Substitutions in a nanobody against a DUF7793 protein

The starting design was a 123-residue nanobody directed at a DUF7793 domain-containing protein from Oceanospirillales. All structures and outcomes here came from a structure prediction model, and real binding may differ. Residues are numbered sequentially along each chain, without an antibody numbering scheme.

Target sequence: MAMGDRPVSWLTEDGILCHDLTGYRHLSMDLIRYLSRQHVLLTDGRPARVMVLADDLLTVDFEVQLFASRAWVSKLIASLAVVCHSFVIQHLTSMFISYHAPSYPVRVFTCRQEAEDWSRSVTEPDKR

Starting nanobody: QVQLQESGGGLVQPGGSLRLSCAASGDTSDVFLNGWYRQAPGHQRELVAVKFDENFTDYTESVKGRFTISRDNARKMVYLQMNSLKPEDTAVYYCNAGSVSGPNRLKGWRGYWGQGTQVTVSS

In silico complex, binder last:
Amino acid sequence: MAMGDRPVSWLTEDGILCHDLTGYRHLSMDLIRYLSRQHVLLTDGRPARVMVLADDLLTVDFEVQLFASRAWVSKLIASLAVVCHSFVIQHLTSMFISYHAPSYPVRVFTCRQEAEDWSRSVTEPDKR
Amino acid sequence: QVQLQESGGGLVQPGGSLRLSCAASGDTSDVFLNGWYRQAPGHQRELVAVKFDENFTDYTESVKGRFTISRDNARKMVYLQMNSLKPEDTAVYYCNAGSVSGPNRLKGWRGYWGQGTQVTVSS
């Protein structure tokens, strides 16, 4: 690992839970366990809009995809925004949506601000 | 309406053991127990143990190998077995649970905390 011991996680002022995975090429069960722990710590176990900065990711373990789609995890994730320029991660995210059918909205962005804007809008019910 | 009640705390000597219990009562059909937190005087509350599902359990580093979380879904109980206790484990221990109703997780979320149970490890 070229980065420090752990990725950086934080809550924005309006409650978006952010994980910066810069420097991480692989999303392992150990890493997702750490991120899930940060989720519970930062939110006291509440659901949150989640944004992941994933520009350096190349691979995601199959068991991580199963973990992210399980019922208890879906109760903690109000939405998932993936920020990356990687075609590989864009494709993996599309397959995650199609084959694992998570119960929360998932979308890929190349711009962090657009991901934040979407996160704020998608978890409010359609006002129409 | 859900209530959480912790029990099993007390005063023990270093190296001793305690078993904490958390009972959920009331309308528990959609409740999931997250795990255990603790708070020592002058410190922020910290996560101790969480059980995400039957196959995924995690612990804060300082208790790994010494504490074991378990769950009895039929009785709506979660337990924390604490072995090889150290003075640094002294804290009030809280059980946490949540429930979600409706399609909007943020609007339909309810969080539950117990009153806490004191654990004191002192020679």

The nanobody lay across two helical stretches of the target and the neighbouring loops. Its CDR2 placed Phe52 and Phe56 near target Phe67 and Trp72, while its Asp58 paired with target Arg37. Framework residues covered target Val40 and formed a salt bridge with target Asp44, and CDR3 gathered around target Pro47.

The first design changed leucine 106 to tryptophan in CDR3, where the leucine rested against target Pro47, Arg49 and Ala78. It ranked worse than the start. The model could not place this variant with confidence, so the reason was uncertain, though the large indole ring may not have fitted there.

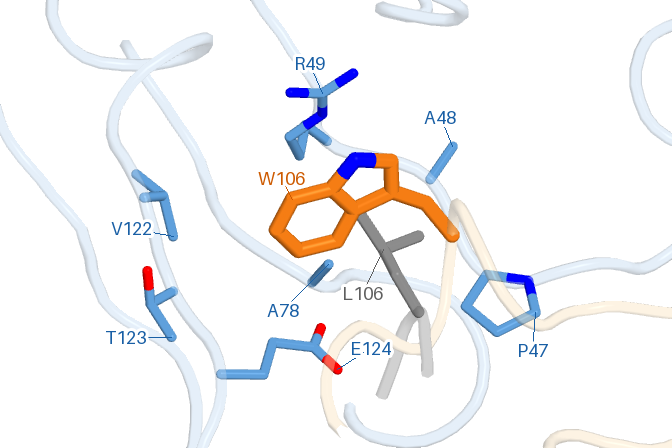
Leucine 106 to tryptophan near target Pro47, Arg49 and Ala78, with the old side chain gray, the new one orange and target residues blue. Only one of the repeated predictions is pictured each time, with dashes for its possible hydrogen bonds; the text goes by what most predictions agree on, which may be fewer bonds.

The next design changed the same leucine 106 to valine. Its rank was about level with the start, which remained the running best. Valine only grazed the leucine's partners, but new contacts appeared elsewhere, including binder Phe52 with target Val40. These may have made up for the shorter reach.

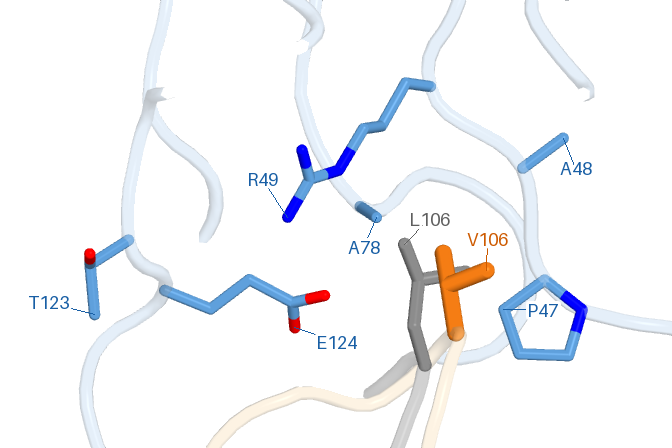
Leucine 106 to valine near target Pro47, Arg49 and Ala78.

Next door in CDR3, arginine 105 to proline replaced a residue that lay against target Pro47 and Lys75 and hydrogen bonded to target Ser103 and the backbone of Ser74. This design ranked far better and became the running best. Proline gave up those hydrogen bonds, kept the Pro47 and Lys75 contacts and added target Ala78, while binder Leu33 and Val50 met target Val40. The ring probably stiffened the loop, and removing a positive charge beside the target's lysine may also have helped.

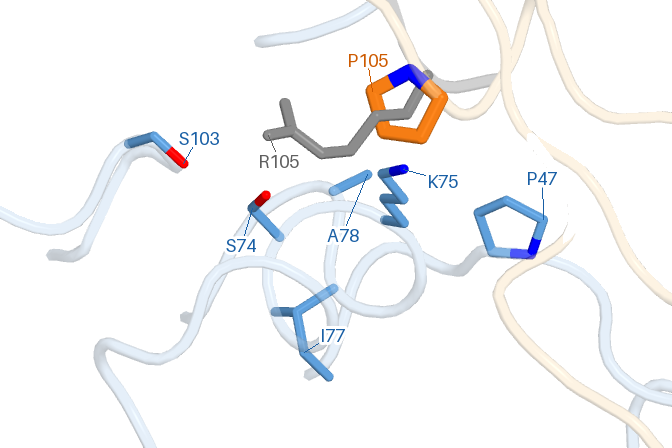
Arginine 105 to proline among target Pro47, Ser74, Lys75, Ala78 and Ser103.

With Pro105 carried forward, a design changed tyrosine 59 to phenylalanine in CDR2. The tyrosine hydrogen bonded to target Arg37 through its own backbone. Predicted binding was essentially unchanged, and tyrosine stayed. Phenylalanine made the same bond, as one would expect of an interaction that never involved the hydroxyl.

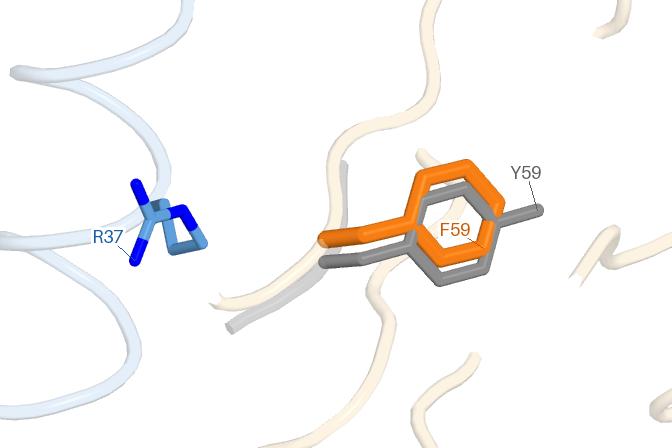
Tyrosine 59 to phenylalanine beside target Arg37.

Threonine 57 to alanine shortened a CDR2 residue that only brushed target Arg33. The design outperformed the running best in silico and took its place. Alanine had no lasting contact with the target. Binder Tyr37 gained target Asp44, while binder Phe56 lost target Met29 and Ile32, and binder Leu33 lost target Val40. The contacts did not clearly explain the gain, which may have come from a small shift in how the nanobody sat.

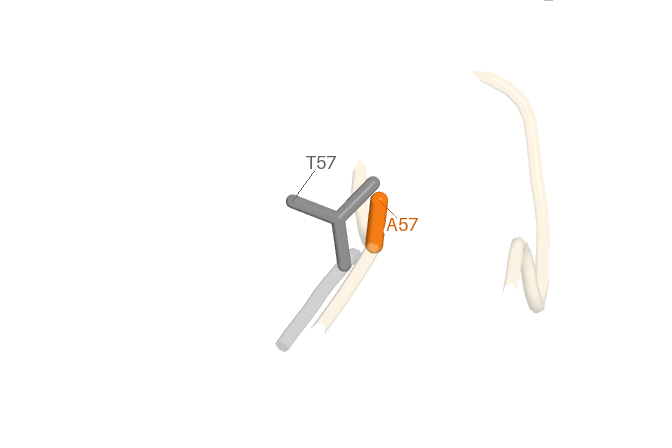
Threonine 57 to alanine, with no target residue near enough to draw.

The running best now held Pro105 and Ala57. In its CDR3, valine 100 to alanine trimmed a side chain that touched target Lys75. The model rated the two about equally, so valine was retained. Alanine still reached the lysine, suggesting that valine's extra methyl groups contributed little.

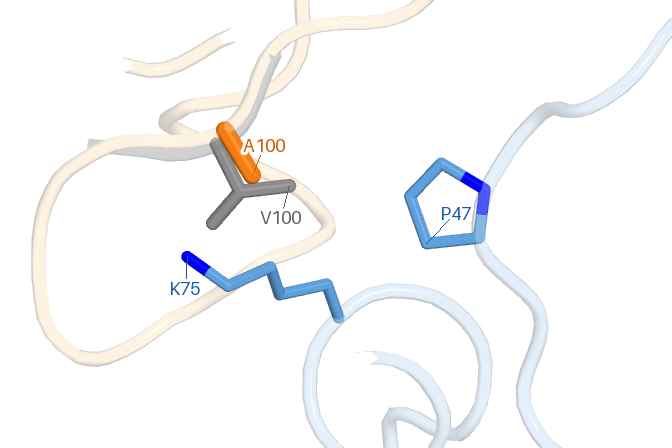
Valine 100 to alanine near target Pro47 and Lys75.

Glycine 111 to arginine put a long, charged side chain at a CDR3 position that had no steady contact with the target. By the model, this design was less likely to bind. The arginine formed a salt bridge with target Asp44 and a hydrogen bond to its backbone, but binder Tyr37 lost that aspartate and binder Val50 lost target Val40. The new pairing seemed to displace useful contacts, and the loop may also have needed glycine's flexibility.

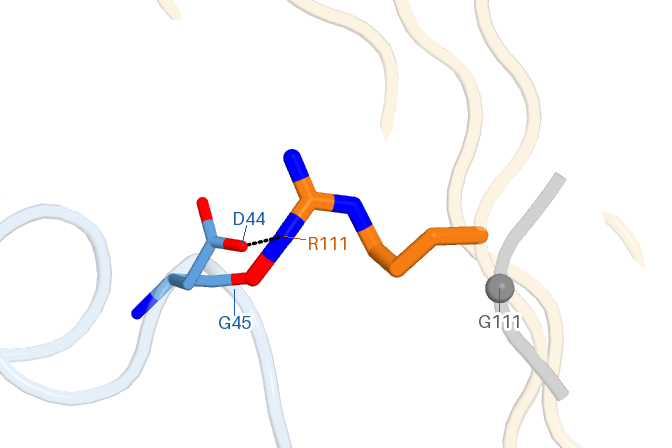
Glycine 111 to arginine beside target Asp44 and Gly45.

Another CDR3 glycine without a steady partner was replaced in the design that changed glycine 98 to isoleucine. This substitution was predicted to improve binding and joined the running best. Isoleucine settled against target Gly45, and binder Leu106 gained target Ala48, although binder Pro105 lost target Ala78. A target glycine leaves its backbone exposed, and the isoleucine probably filled empty space above it.

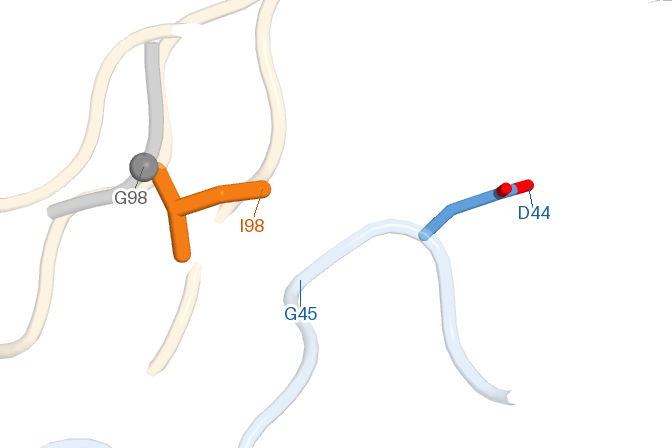
Glycine 98 to isoleucine beside target Asp44 and Gly45.

From the running best with Pro105, Ala57 and Ile98, a design changed phenylalanine 56 to arginine. This CDR2 ring touched target Arg33, Ser36, Phe67 and Trp72. The variant underperformed in silico. Arginine kept only the contact with target Arg33, which brought two positive charges together. Repulsion and the loss of aromatic contacts were both likely costs.

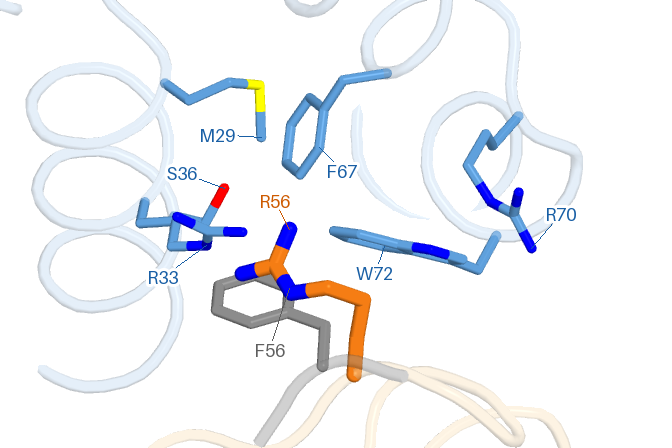
Phenylalanine 56 to arginine near target Arg33, Ser36, Phe67 and Trp72.

In CDR1, leucine 33 to isoleucine moved the branch point of a side chain that rested on target Gly45. The design ranked worse. Isoleucine touched target Leu76 instead, and binder Tyr37 and Arg45 both lost their hold on target Asp44. The residues are equal in size and similarly hydrophobic, so shape was probably what mattered.

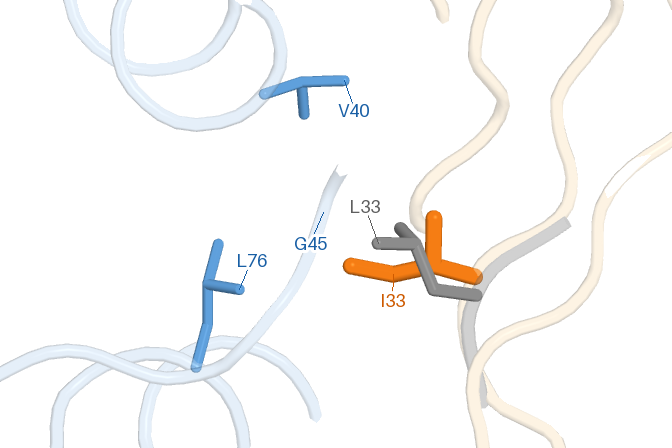
Leucine 33 to isoleucine among target Val40, Gly45 and Leu76.

Leucine 33 to proline replaced that same neighbour of target Gly45 with a ring. This was predicted to impair binding severely. Proline made no stable target contact, the salt bridge from binder Arg45 to target Asp44 disappeared, and binder Phe32 and Val50 lost target Leu76 and Val40, respectively. Proline lacks leucine's reach and its backbone amide hydrogen, so it may have distorted this end of CDR1.

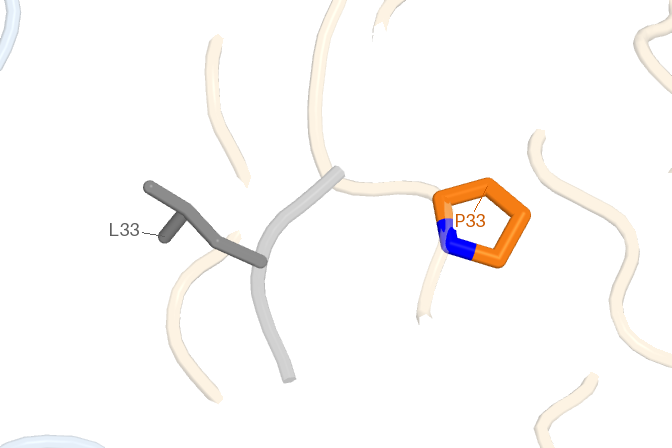
Leucine 33 to proline, with the old binder laid onto the new pose and no target residue near enough to draw.

Back in CDR2, phenylalanine 52 to valine shrank a residue that spanned target Ser36, Val40 and Trp72. The design fell below the running best. Valine reached only the tryptophan, which binder Phe32 no longer touched. Contacts gained elsewhere apparently could not replace a ring broad enough to bridge the two helices.

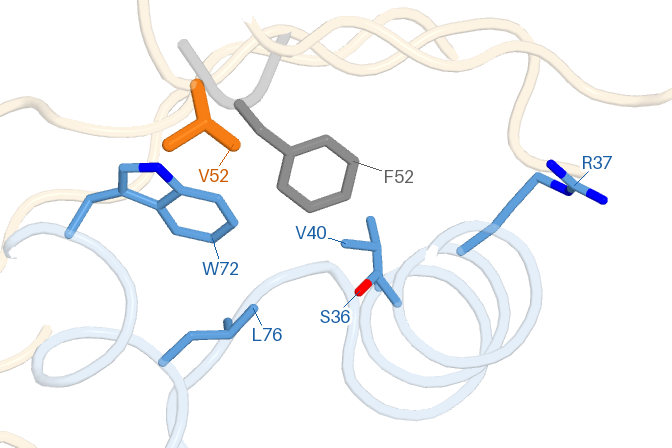
Phenylalanine 52 to valine near target Ser36, Val40 and Trp72.

Lysine 107 to arginine altered a CDR3 residue in only glancing contact with target Pro125. It made no appreciable difference in silico, and lysine was kept. Arginine found no regular partner, consistent with a position at the edge of the interface.

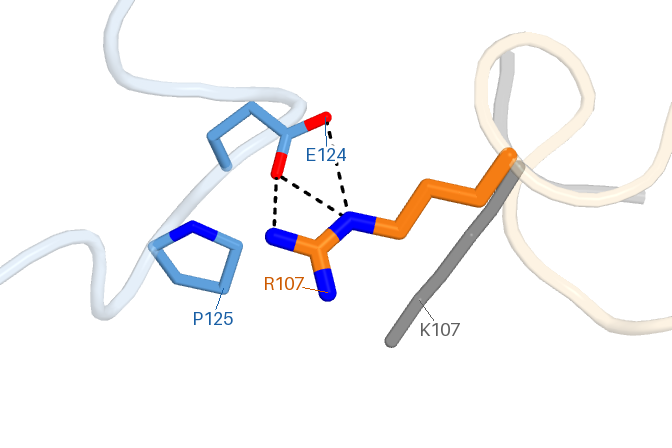
Lysine 107 to arginine near target Glu124 and Pro125.

Phenylalanine 52 to tyrosine added a hydroxyl to the ring lying on target Ser36, Val40 and Trp72. The design ranked about the same as the running best, which kept its phenylalanine. Tyrosine preserved those contacts and hydrogen bonded to the backbone of target Ser36, while binder Phe56 lost touch with that serine. The ring seemed to be the important part, with the added bond bringing no net gain.

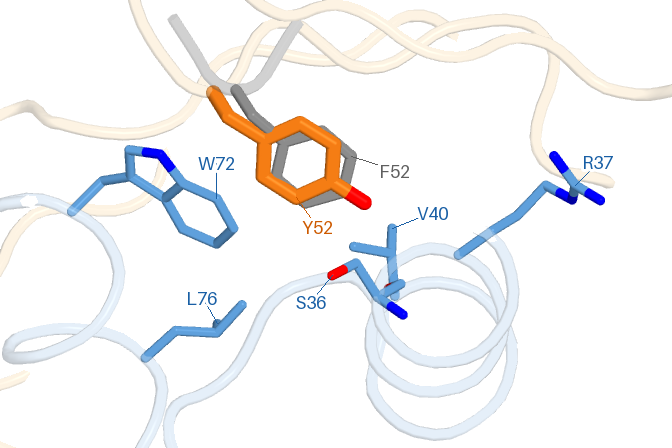
Phenylalanine 52 to tyrosine near target Ser36, Val40 and Trp72.

In CDR1, phenylalanine 32 to leucine replaced a ring set against target Trp72, Lys75 and Leu76. The model judged the result less likely to bind. Leucine touched the same residues, although binder Tyr37 lost target Asp44. The contacts alone explained little, but a flat ring may have covered the tryptophan and the lysine's carbon chain more fully.

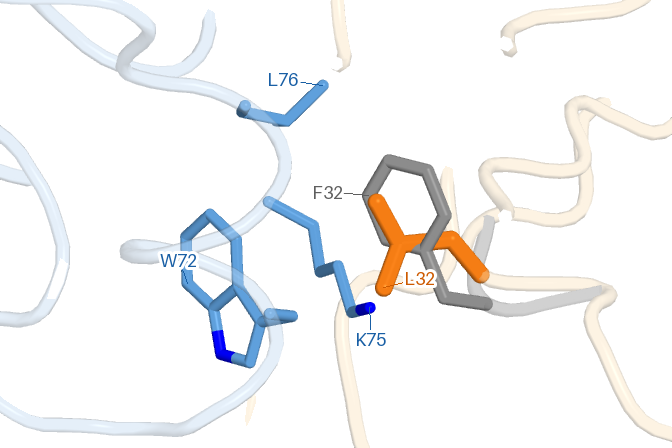
Phenylalanine 32 to leucine against target Trp72, Lys75 and Leu76.

Leucine 33 to histidine brought a polar ring to the position facing target Gly45. This design underperformed the running best in silico. Histidine kept that contact and added a hydrogen bond to the glycine's backbone, while binder Phe52 traded target Ser36 for Leu76. Taken with isoleucine and proline, this suggested that the site suited leucine's particular nonpolar shape.

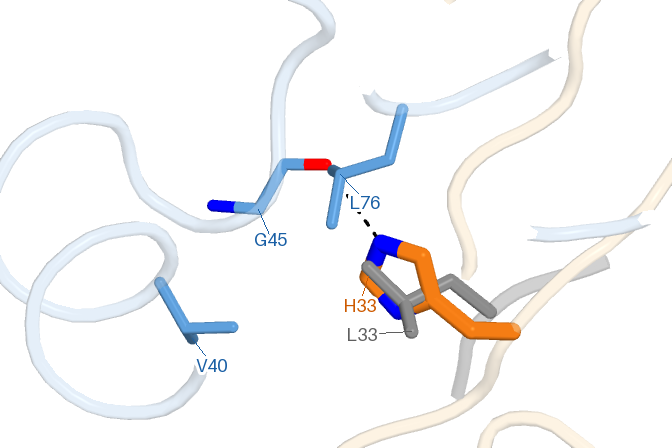
Leucine 33 to histidine among target Val40, Gly45 and Leu76.

Phenylalanine 52 to arginine exchanged the aromatic partner of target Ser36, Val40 and Trp72 for a charged one. The design ranked far worse. Its placement was too uncertain for contacts to be read. Plausibly, arginine both removed the ring and brought positive charge into a largely nonpolar patch close to target Arg33 and Arg37.

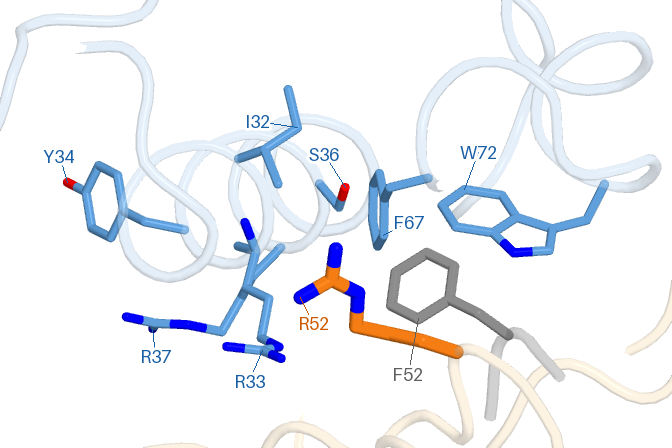
Phenylalanine 52 to arginine, with the variant laid onto the earlier design's pose near target Arg33, Ser36, Arg37 and Trp72.

Leucine 106 to glutamate introduced a negative charge where the leucine now touched target Pro47, Ala48, Arg49 and Ala78. The substitution was predicted to impair binding. Glutamate formed a salt bridge with target Arg49, but it lost Pro47 and Ala48 and came close to the like charge of target Glu124. The ion pair probably could not offset that repulsion and the lost nonpolar contact.

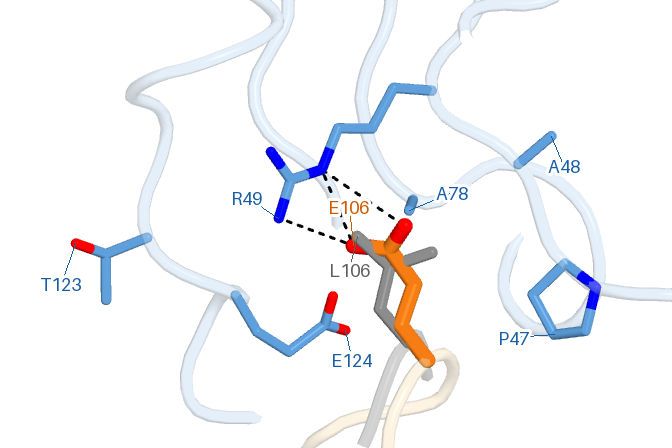
Leucine 106 to glutamate near target Pro47, Arg49, Ala78 and Glu124.

The best design overall therefore combined arginine 105 to proline, threonine 57 to alanine and glycine 98 to isoleucine. It ranked far better than the start, and its interface was predicted with confidence.

Final nanobody: QVQLQESGGGLVQPGGSLRLSCAASGDTSDVFLNGWYRQAPGHQRELVAVKFDENFADYTESVKGRFTISRDNARKMVYLQMNSLKPEDTAVYYCNAISVSGPNPLKGWRGYWGQGTQVTVSS

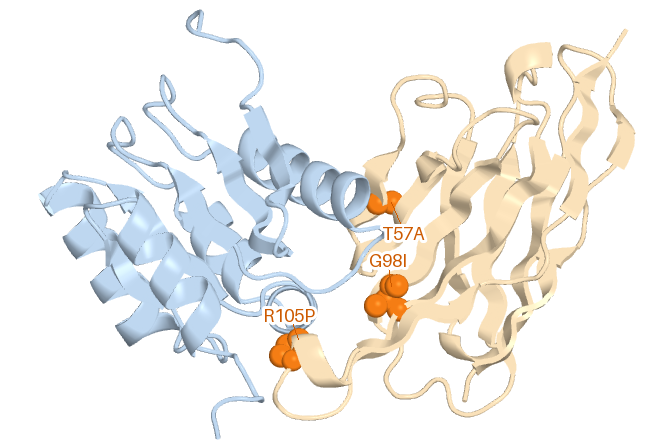
The final complex, with the target pale blue, the binder pale orange and the side chains that differ from the start shown as orange spheres.

For this target, the predictions favored aromatic rings around its Trp72: phenylalanine at binder positions 32 and 56, and phenylalanine or tyrosine at 52. Over target Gly45 they favored leucine at binder position 33 and isoleucine at 98. Near target Pro47 they favored proline at binder position 105, the largest single gain, and a moderate aliphatic residue such as leucine or valine at 106. Alanine was preferred to threonine at binder position 57, while 59, 100 and 107 tolerated conservative changes. Salt bridges from binder Arg45, Asp53 and Asp58 to target Asp44, Arg70 and Arg37, respectively, completed the modelled interface, though these positions were never varied.

The predictions argued against arginine at binder positions 52, 56 and 111, smaller aliphatic residues at 32 and 52, tryptophan or glutamate at 106, and isoleucine, histidine or especially proline at 33. None of the substitutions whose new side chain added a salt bridge or hydrogen bond ranked better, so the model favored preserving a close nonpolar fit over adding polar pairs.